Scientist: The target is the periplasmic heavy metal sensor from Campylobacter iguaniorum.

Target sequence: MRIFIIFFMLFAFAFGDGHKYKHKYIYNNDLSFLDLSQNQQEEIKNILKNYSKKLKHLRELKDDIEDEKEDLFEESEFDKDKFIELQTDYEMTLLSLQAELLAQIHAVLDKKQRKQLSKNLEHWNIR

Starting nanobody, numbered sequentially along the chain: QVQLQESGGGLVQPGGSLRLSCAASGSTSTIDTMGWYRQAPGKQRELVAAITKRGSTNYADSVKGRFTISRDNAKNTVYLQMNSLKPEDTAVYYCTAEDFVTDRQYWGQGTQVTVSS

Here is the predicted structure of the unmutated complex.
Amino acid sequence: MRIFIIFFMLFAFAFGDGHKYKHKYIYNNDLSFLDLSQNQQEEIKNILKNYSKKLKHLRELKDDIEDEKEDLFEESEFDKDKFIELQTDYEMTLLSLQAELLAQIHAVLDKKQRKQLSKNLEHWNIR
Amino acid sequence: QVQLQESGGGLVQPGGSLRLSCAASGSTSTIDTMGWYRQAPGKQRELVAAITKRGSTNYADSVKGRFTISRDNAKNTVYLQMNSLKPEDTAVYYCTAEDFVTDRQYWGQGTQVTVSS
């Protein structure tokens, strides 16, 4: 349930104007509550760096998709299936990227840390 | 899993042309960069050309001006138009695709291009 809510909130960020109220913990990489070792901290730092780079490139793809949707609306007939396809491609890529981030973080953490993160998962997210 | 199927290879005379095709199938939604590598006998596999989903291209110096990479995103298919072929272009050409999310790189089985009199 909480993870589901986080994904919907991130989806809304792509299309809404309320993002100026985003909580710092969503963008802050704050995992200090997990008592990470130095090795874990370095691994997670690299994982988050790579995620941020990919998220930036995904936003460039979004710009291209918005241009394509604009072209669709200008046609004499509106292709609903193509519109859904374009949006779905973007959303599925974003979800896949977020799931990959969680999988990589999960692989670094031990059992106790995973349990601690699961209790706070909806408050920790990078967008 | 992503499967890559190349086609269009063959035997051609120097100065001739060939067009390679590579269709991607399977879990292709997060594939961004597609392209071609080649390997001649006894040599290392080398990049020939690559193209991103957005259409940004990269070419090896040895093929610039002679080869053109293109892509049909709706068909998940990449093409390599090879003009002014030289005997030095003789190699097995491998299609490749890179998953943007996982950084996993996929390879086709290869198609032979032979440039000979």

Colleague: All structures here are computed, and every statement about binding comes from a prediction rather than a measurement.

Scientist: Say whether T28V+S29L, in the nanobody's CDR1, raises predicted binding.

Colleague: It doesn't; predicted binding is flat, so the starting design remains the template. Position 28 makes no lasting contact as threonine or valine. S29 only grazes the target's T93, while leucine reaches target D89 and M92, to no evident benefit.

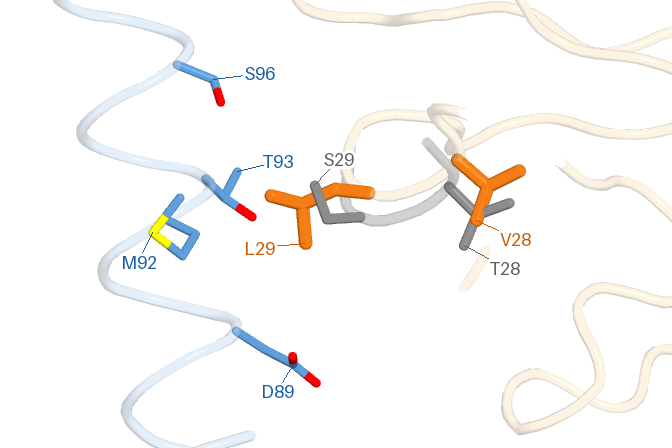
S29L and T28V near target D89, M92, T93 and S96, with old side chains in gray, new ones in orange and target residues in blue. Dashes in these pictures mark polar contacts in a single prediction; the discussion ignores those that don't recur across predictions.

Scientist: Does K53Y+R54F, in CDR2, weaken or strengthen binding?

Colleague: It weakens predicted binding greatly. The binder's K53 has no stable contact, but its R54 forms a salt bridge with target D64. Losing that charge pair may matter, though the variant has no reliable pose to show which change is responsible.

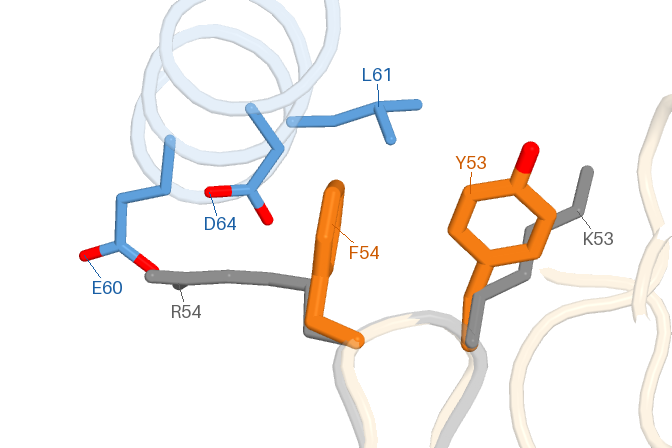
R54F and K53Y near target E60, L61 and D64, with the variant laid onto the earlier design's pose.

Scientist: Would S29L+T30R leave the binder binding any differently from the template?

Colleague: Yes, more strongly in the prediction, and this becomes the template. L29 now nestles against target L58, L61, I65, D89 and Y90, a largely hydrophobic patch, and makes a backbone hydrogen bond to D89. Where T30 rested on target T93, the longer R30 hydrogen bonds to S96. In CDR3, F100 trades target T93 for L58 and L61. Since S29L brings no gain alongside T28V, I infer that arginine may help seat the leucine.

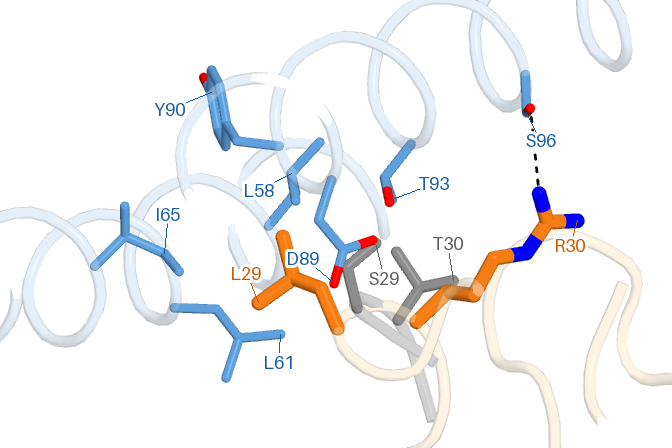
S29L and T30R near target L61, I65, D89, Y90 and S96, with the old binder laid onto the new pose.

Scientist: Rate L29D+V101I as positive, negative or null for affinity.

Colleague: Negative, most likely, with a large predicted drop. Aspartate abandons the leucine's patch, and R30 loses its bond to target S96. In CDR3, I101 keeps the valine's contacts with target K54, S96 and L97 and adds E100. That makes aspartate the likelier cause, as a negative charge is poorly suited to greasy side chains and the acidic D89.

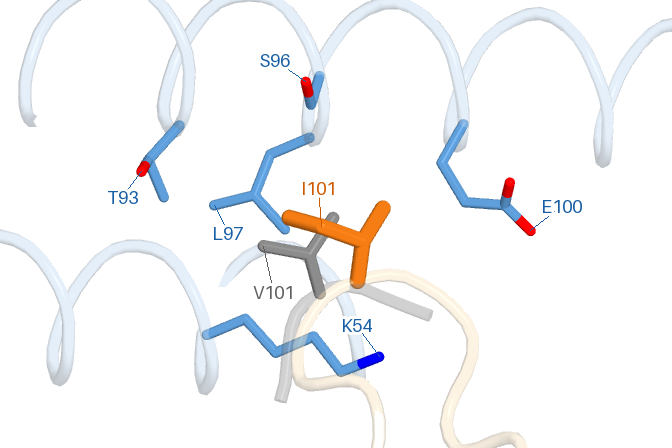
V101I near target K54, S96, L97 and E100.

Scientist: Say whether T28V+K53Y raises predicted binding.

Colleague: It does, and both changes join the template. T28 only brushed target D89, whereas V28 makes a backbone hydrogen bond to it. K53 hardly reached target L61, whereas the tyrosine ring lies against L61 and D64. The binder's S27 and D32 also gain hydrogen bonds, to target D89 and H57 respectively. Both loops appear better seated, so neither change gets sole credit.

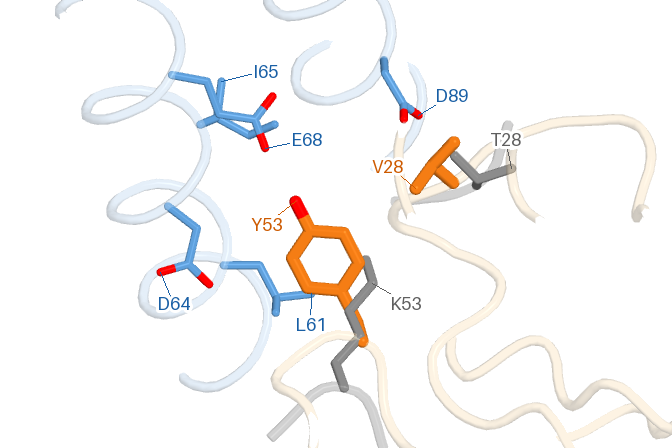
K53Y and T28V near target L61, D64 and D89.

Scientist: Does R54F+N58D, in CDR2, weaken or strengthen binding?

Colleague: Neither; predicted binding is steady, and the template stays. R54 touches target L61 and pairs with D64, while phenylalanine spreads over H57, E60 and L61. Y53 picks up a hydrogen bond to D64, and the binder's D32 loses its bond to H57. Position 58 stays clear of the target either way. The new contacts may roughly repay the lost salt bridge.

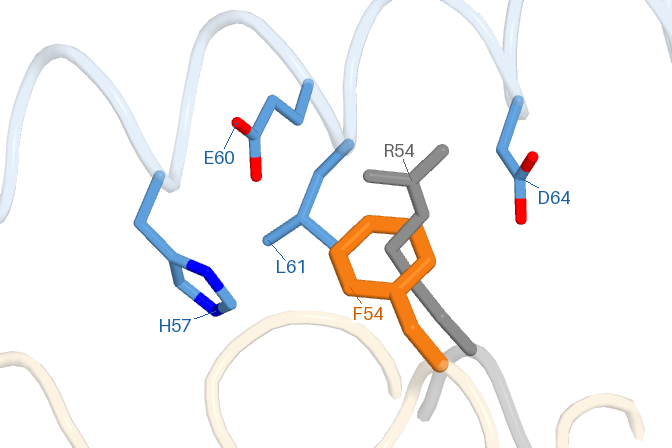
R54F near target H57, E60, L61 and D64.

Scientist: Would L29S+R30T, restoring the original residues, make it bind any differently?

Colleague: Yes, more weakly, as modelled. Serine hydrogen bonds to target K62 and T93 but gives up the hydrophobic patch. Threonine keeps the arginine's contact with T93 but loses S96. The bonds from the binder's S27 and V28 to target D89 also go. The new polar contacts seem a poor substitute for a buried leucine and an anchored loop.

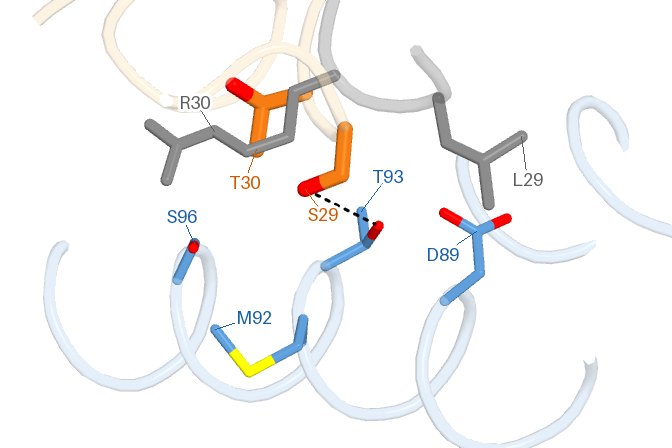
L29S and R30T near target D89, T93 and S96, with the old binder laid onto the new pose.

Scientist: Rate R54F+S56D, in CDR2, as positive, negative or null for affinity.

Colleague: Null, most likely, going by the prediction, so neither is kept. Phenylalanine again exchanges the salt bridge for packing against target H57, E60 and L61, while Y53 bonds to D64. Neither serine nor aspartate at binder position 56 holds a contact. On this template, the salt bridge looks replaceable.

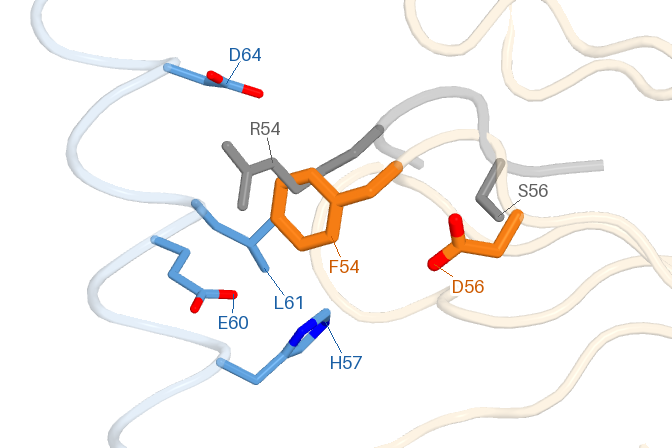
R54F and S56D near target H57, E60, L61 and D64.

Scientist: Say whether L29M+D103L raises predicted binding.

Colleague: It doesn't; it lowers it sharply, and no trustworthy pose emerges. In the template, L29 fills its hydrophobic patch and CDR3's D103 forms a salt bridge with target K54. Methionine is still hydrophobic, though more flexible, while leucine cannot pair with a lysine's charge. I suspect the lost bridge, but either change could contribute.

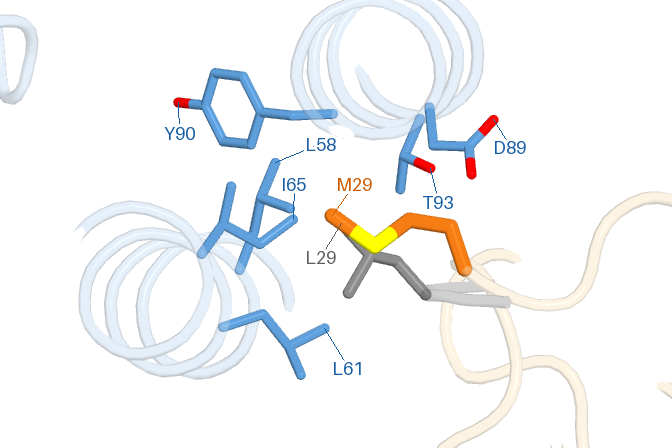
L29M near target L61, I65, D89 and Y90.

Scientist: Does R30E+R54Y weaken or strengthen binding?

Colleague: It weakens it considerably in the model. Glutamate keeps the contact with target T93 but loses S96, and binder residues 27 to 29 all lose their hydrogen bonds to D89. Tyrosine leaves target L61 and D64 for H57 and E60, hydrogen bonding to the latter. With a ring already tolerated at 54, the charge reversal near acidic D89 seems the likelier problem.

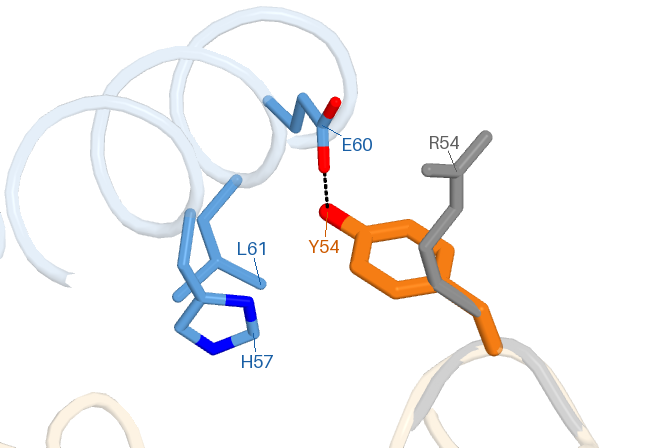
R54Y near target H57, E60 and L61, with the old binder laid onto the new pose.

Scientist: Would R54H+F100D leave it binding any differently from the template?

Colleague: Yes, far more weakly by prediction, with no dependable pose. The template's F100 lies against target K54, H57, L58 and T93, and makes a backbone hydrogen bond to K54. A small, charged aspartate probably cannot replace that ring's broad surface. Histidine is also unlikely to preserve the arginine's salt bridge to D64, so the blame may be shared.

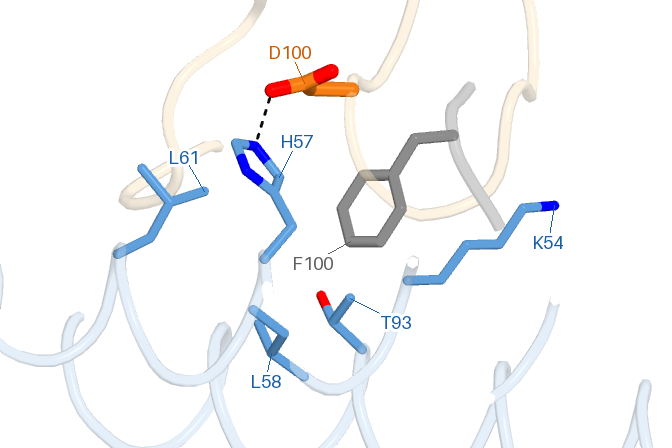
F100D near target K54, H57, L58 and T93.

Scientist: Rate R54F+E98R as positive, negative or null for affinity.

Colleague: Positive, most likely; predicted binding improves, and this is the new template. F54 once more gives up target D64 and covers H57, E60 and L61, while F100 shifts from target L58 to L61. Position 98, in CDR3, has no persistent contact before or after, so contacts don't explain why this pair beats R54F with N58D or S56D. Perhaps added positive charge suits this acidic stretch of the target, or those aspartates were cancelling a gain from phenylalanine.

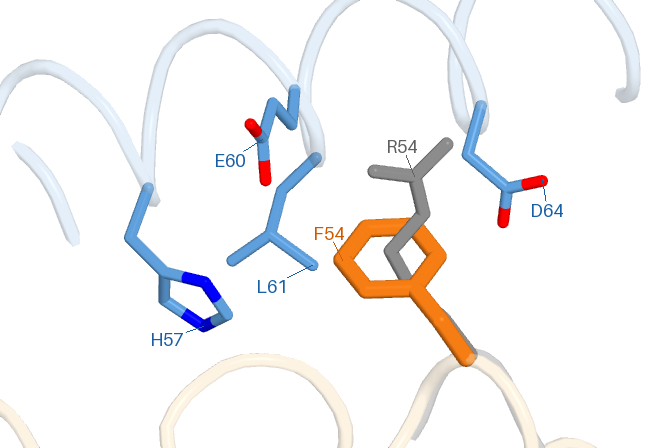
R54F beside target H57, E60, L61 and D64.

Scientist: Say whether R30L+F54K raises predicted binding.

Colleague: It doesn't; predicted binding falls a long way. L30 touches target L61 and T93 but cannot make the arginine's hydrogen bond to S96. The binder's new lysine keeps only L61 of the ring's contacts and forms no salt bridge. S27 and V28 also let go of target D89, and L29 slips off L61. Both loops seem to lose their grip.

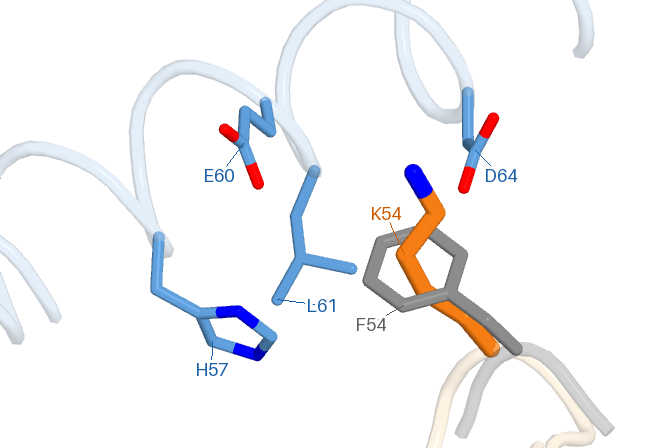
F54K near target H57, E60, L61 and D64.

Scientist: Does L29W+F54L weaken or strengthen binding?

Colleague: It weakens predicted binding markedly. Tryptophan keeps target L61, I65 and D89 and reaches L86, but loses Y90, and the bonds from S27 and V28 to D89 disappear. L54 retains only target E60. The tryptophan may be too bulky for its patch and the leucine too small to replace a ring, though their effects can't be separated.

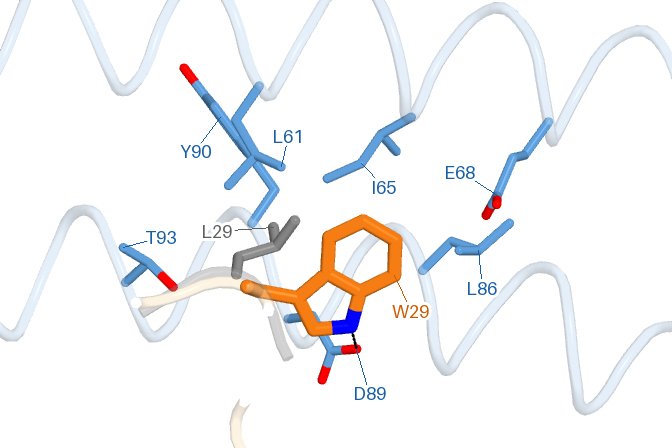
L29W near target L61, I65, L86, D89 and Y90.

Scientist: Would F54I+D103P make it bind any differently?

Colleague: Yes, much more weakly, as computed, and the pose is uncertain. Isoleucine replaces the flat ring lying over target H57, E60 and L61. Proline removes the salt bridge to target K54 and may distort CDR3. Either could account for the drop.

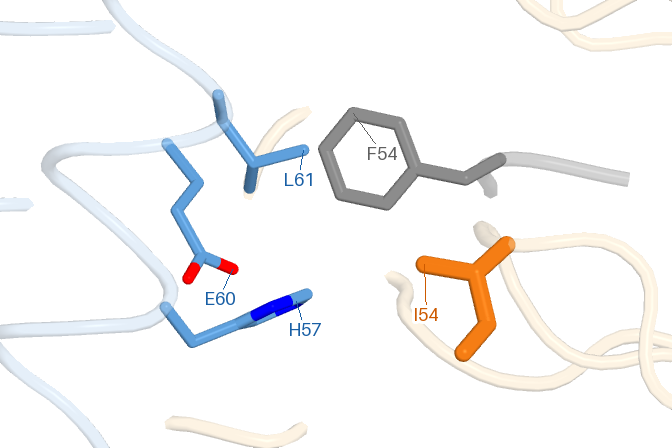
F54I near target H57, E60 and L61.

Scientist: Which design comes out best overall?

Colleague: The one carrying T28V+S29L+T30R+K53Y+R54F+E98R. It is predicted to bind far better than the start, with moderate confidence in the interface.

Its sequence is: QVQLQESGGGLVQPGGSLRLSCAASGSVLRIDTMGWYRQAPGKQRELVAAITYFGSTNYADSVKGRFTISRDNAKNTVYLQMNSLKPEDTAVYYCTARDFVTDRQYWGQGTQVTVSS

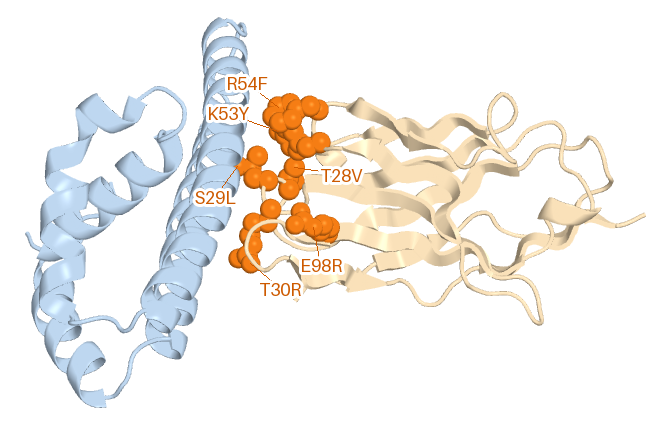
The whole final complex, with the target in pale blue, the binder in pale orange and side chains that differ from the start as orange spheres.

Scientist: What does this target want from a binder?

Colleague: The predictions favor hydrophobic packing on its helices, edged with polar bonds. In CDR1, that means leucine at 29 against target L61, I65 and Y90, arginine at 30 reaching S96, and residues 27 to 29 hydrogen bonded to D89. In CDR2, they favor tyrosine at 53 on target L61 and D64, and phenylalanine at 54 over H57, E60 and L61, when accompanied by arginine at 98. In CDR3, the aromatic F100, hydrophobic V101 and acidic D103 all engage target K54, the first two through backbone bonds.

The predictions argue against acidic residues at 29, 30 or 100, a very small or bulky residue at 29, lysine or aliphatic side chains at 54, and losing D103. Those changes all come in pairs, so each individual warning is an inference.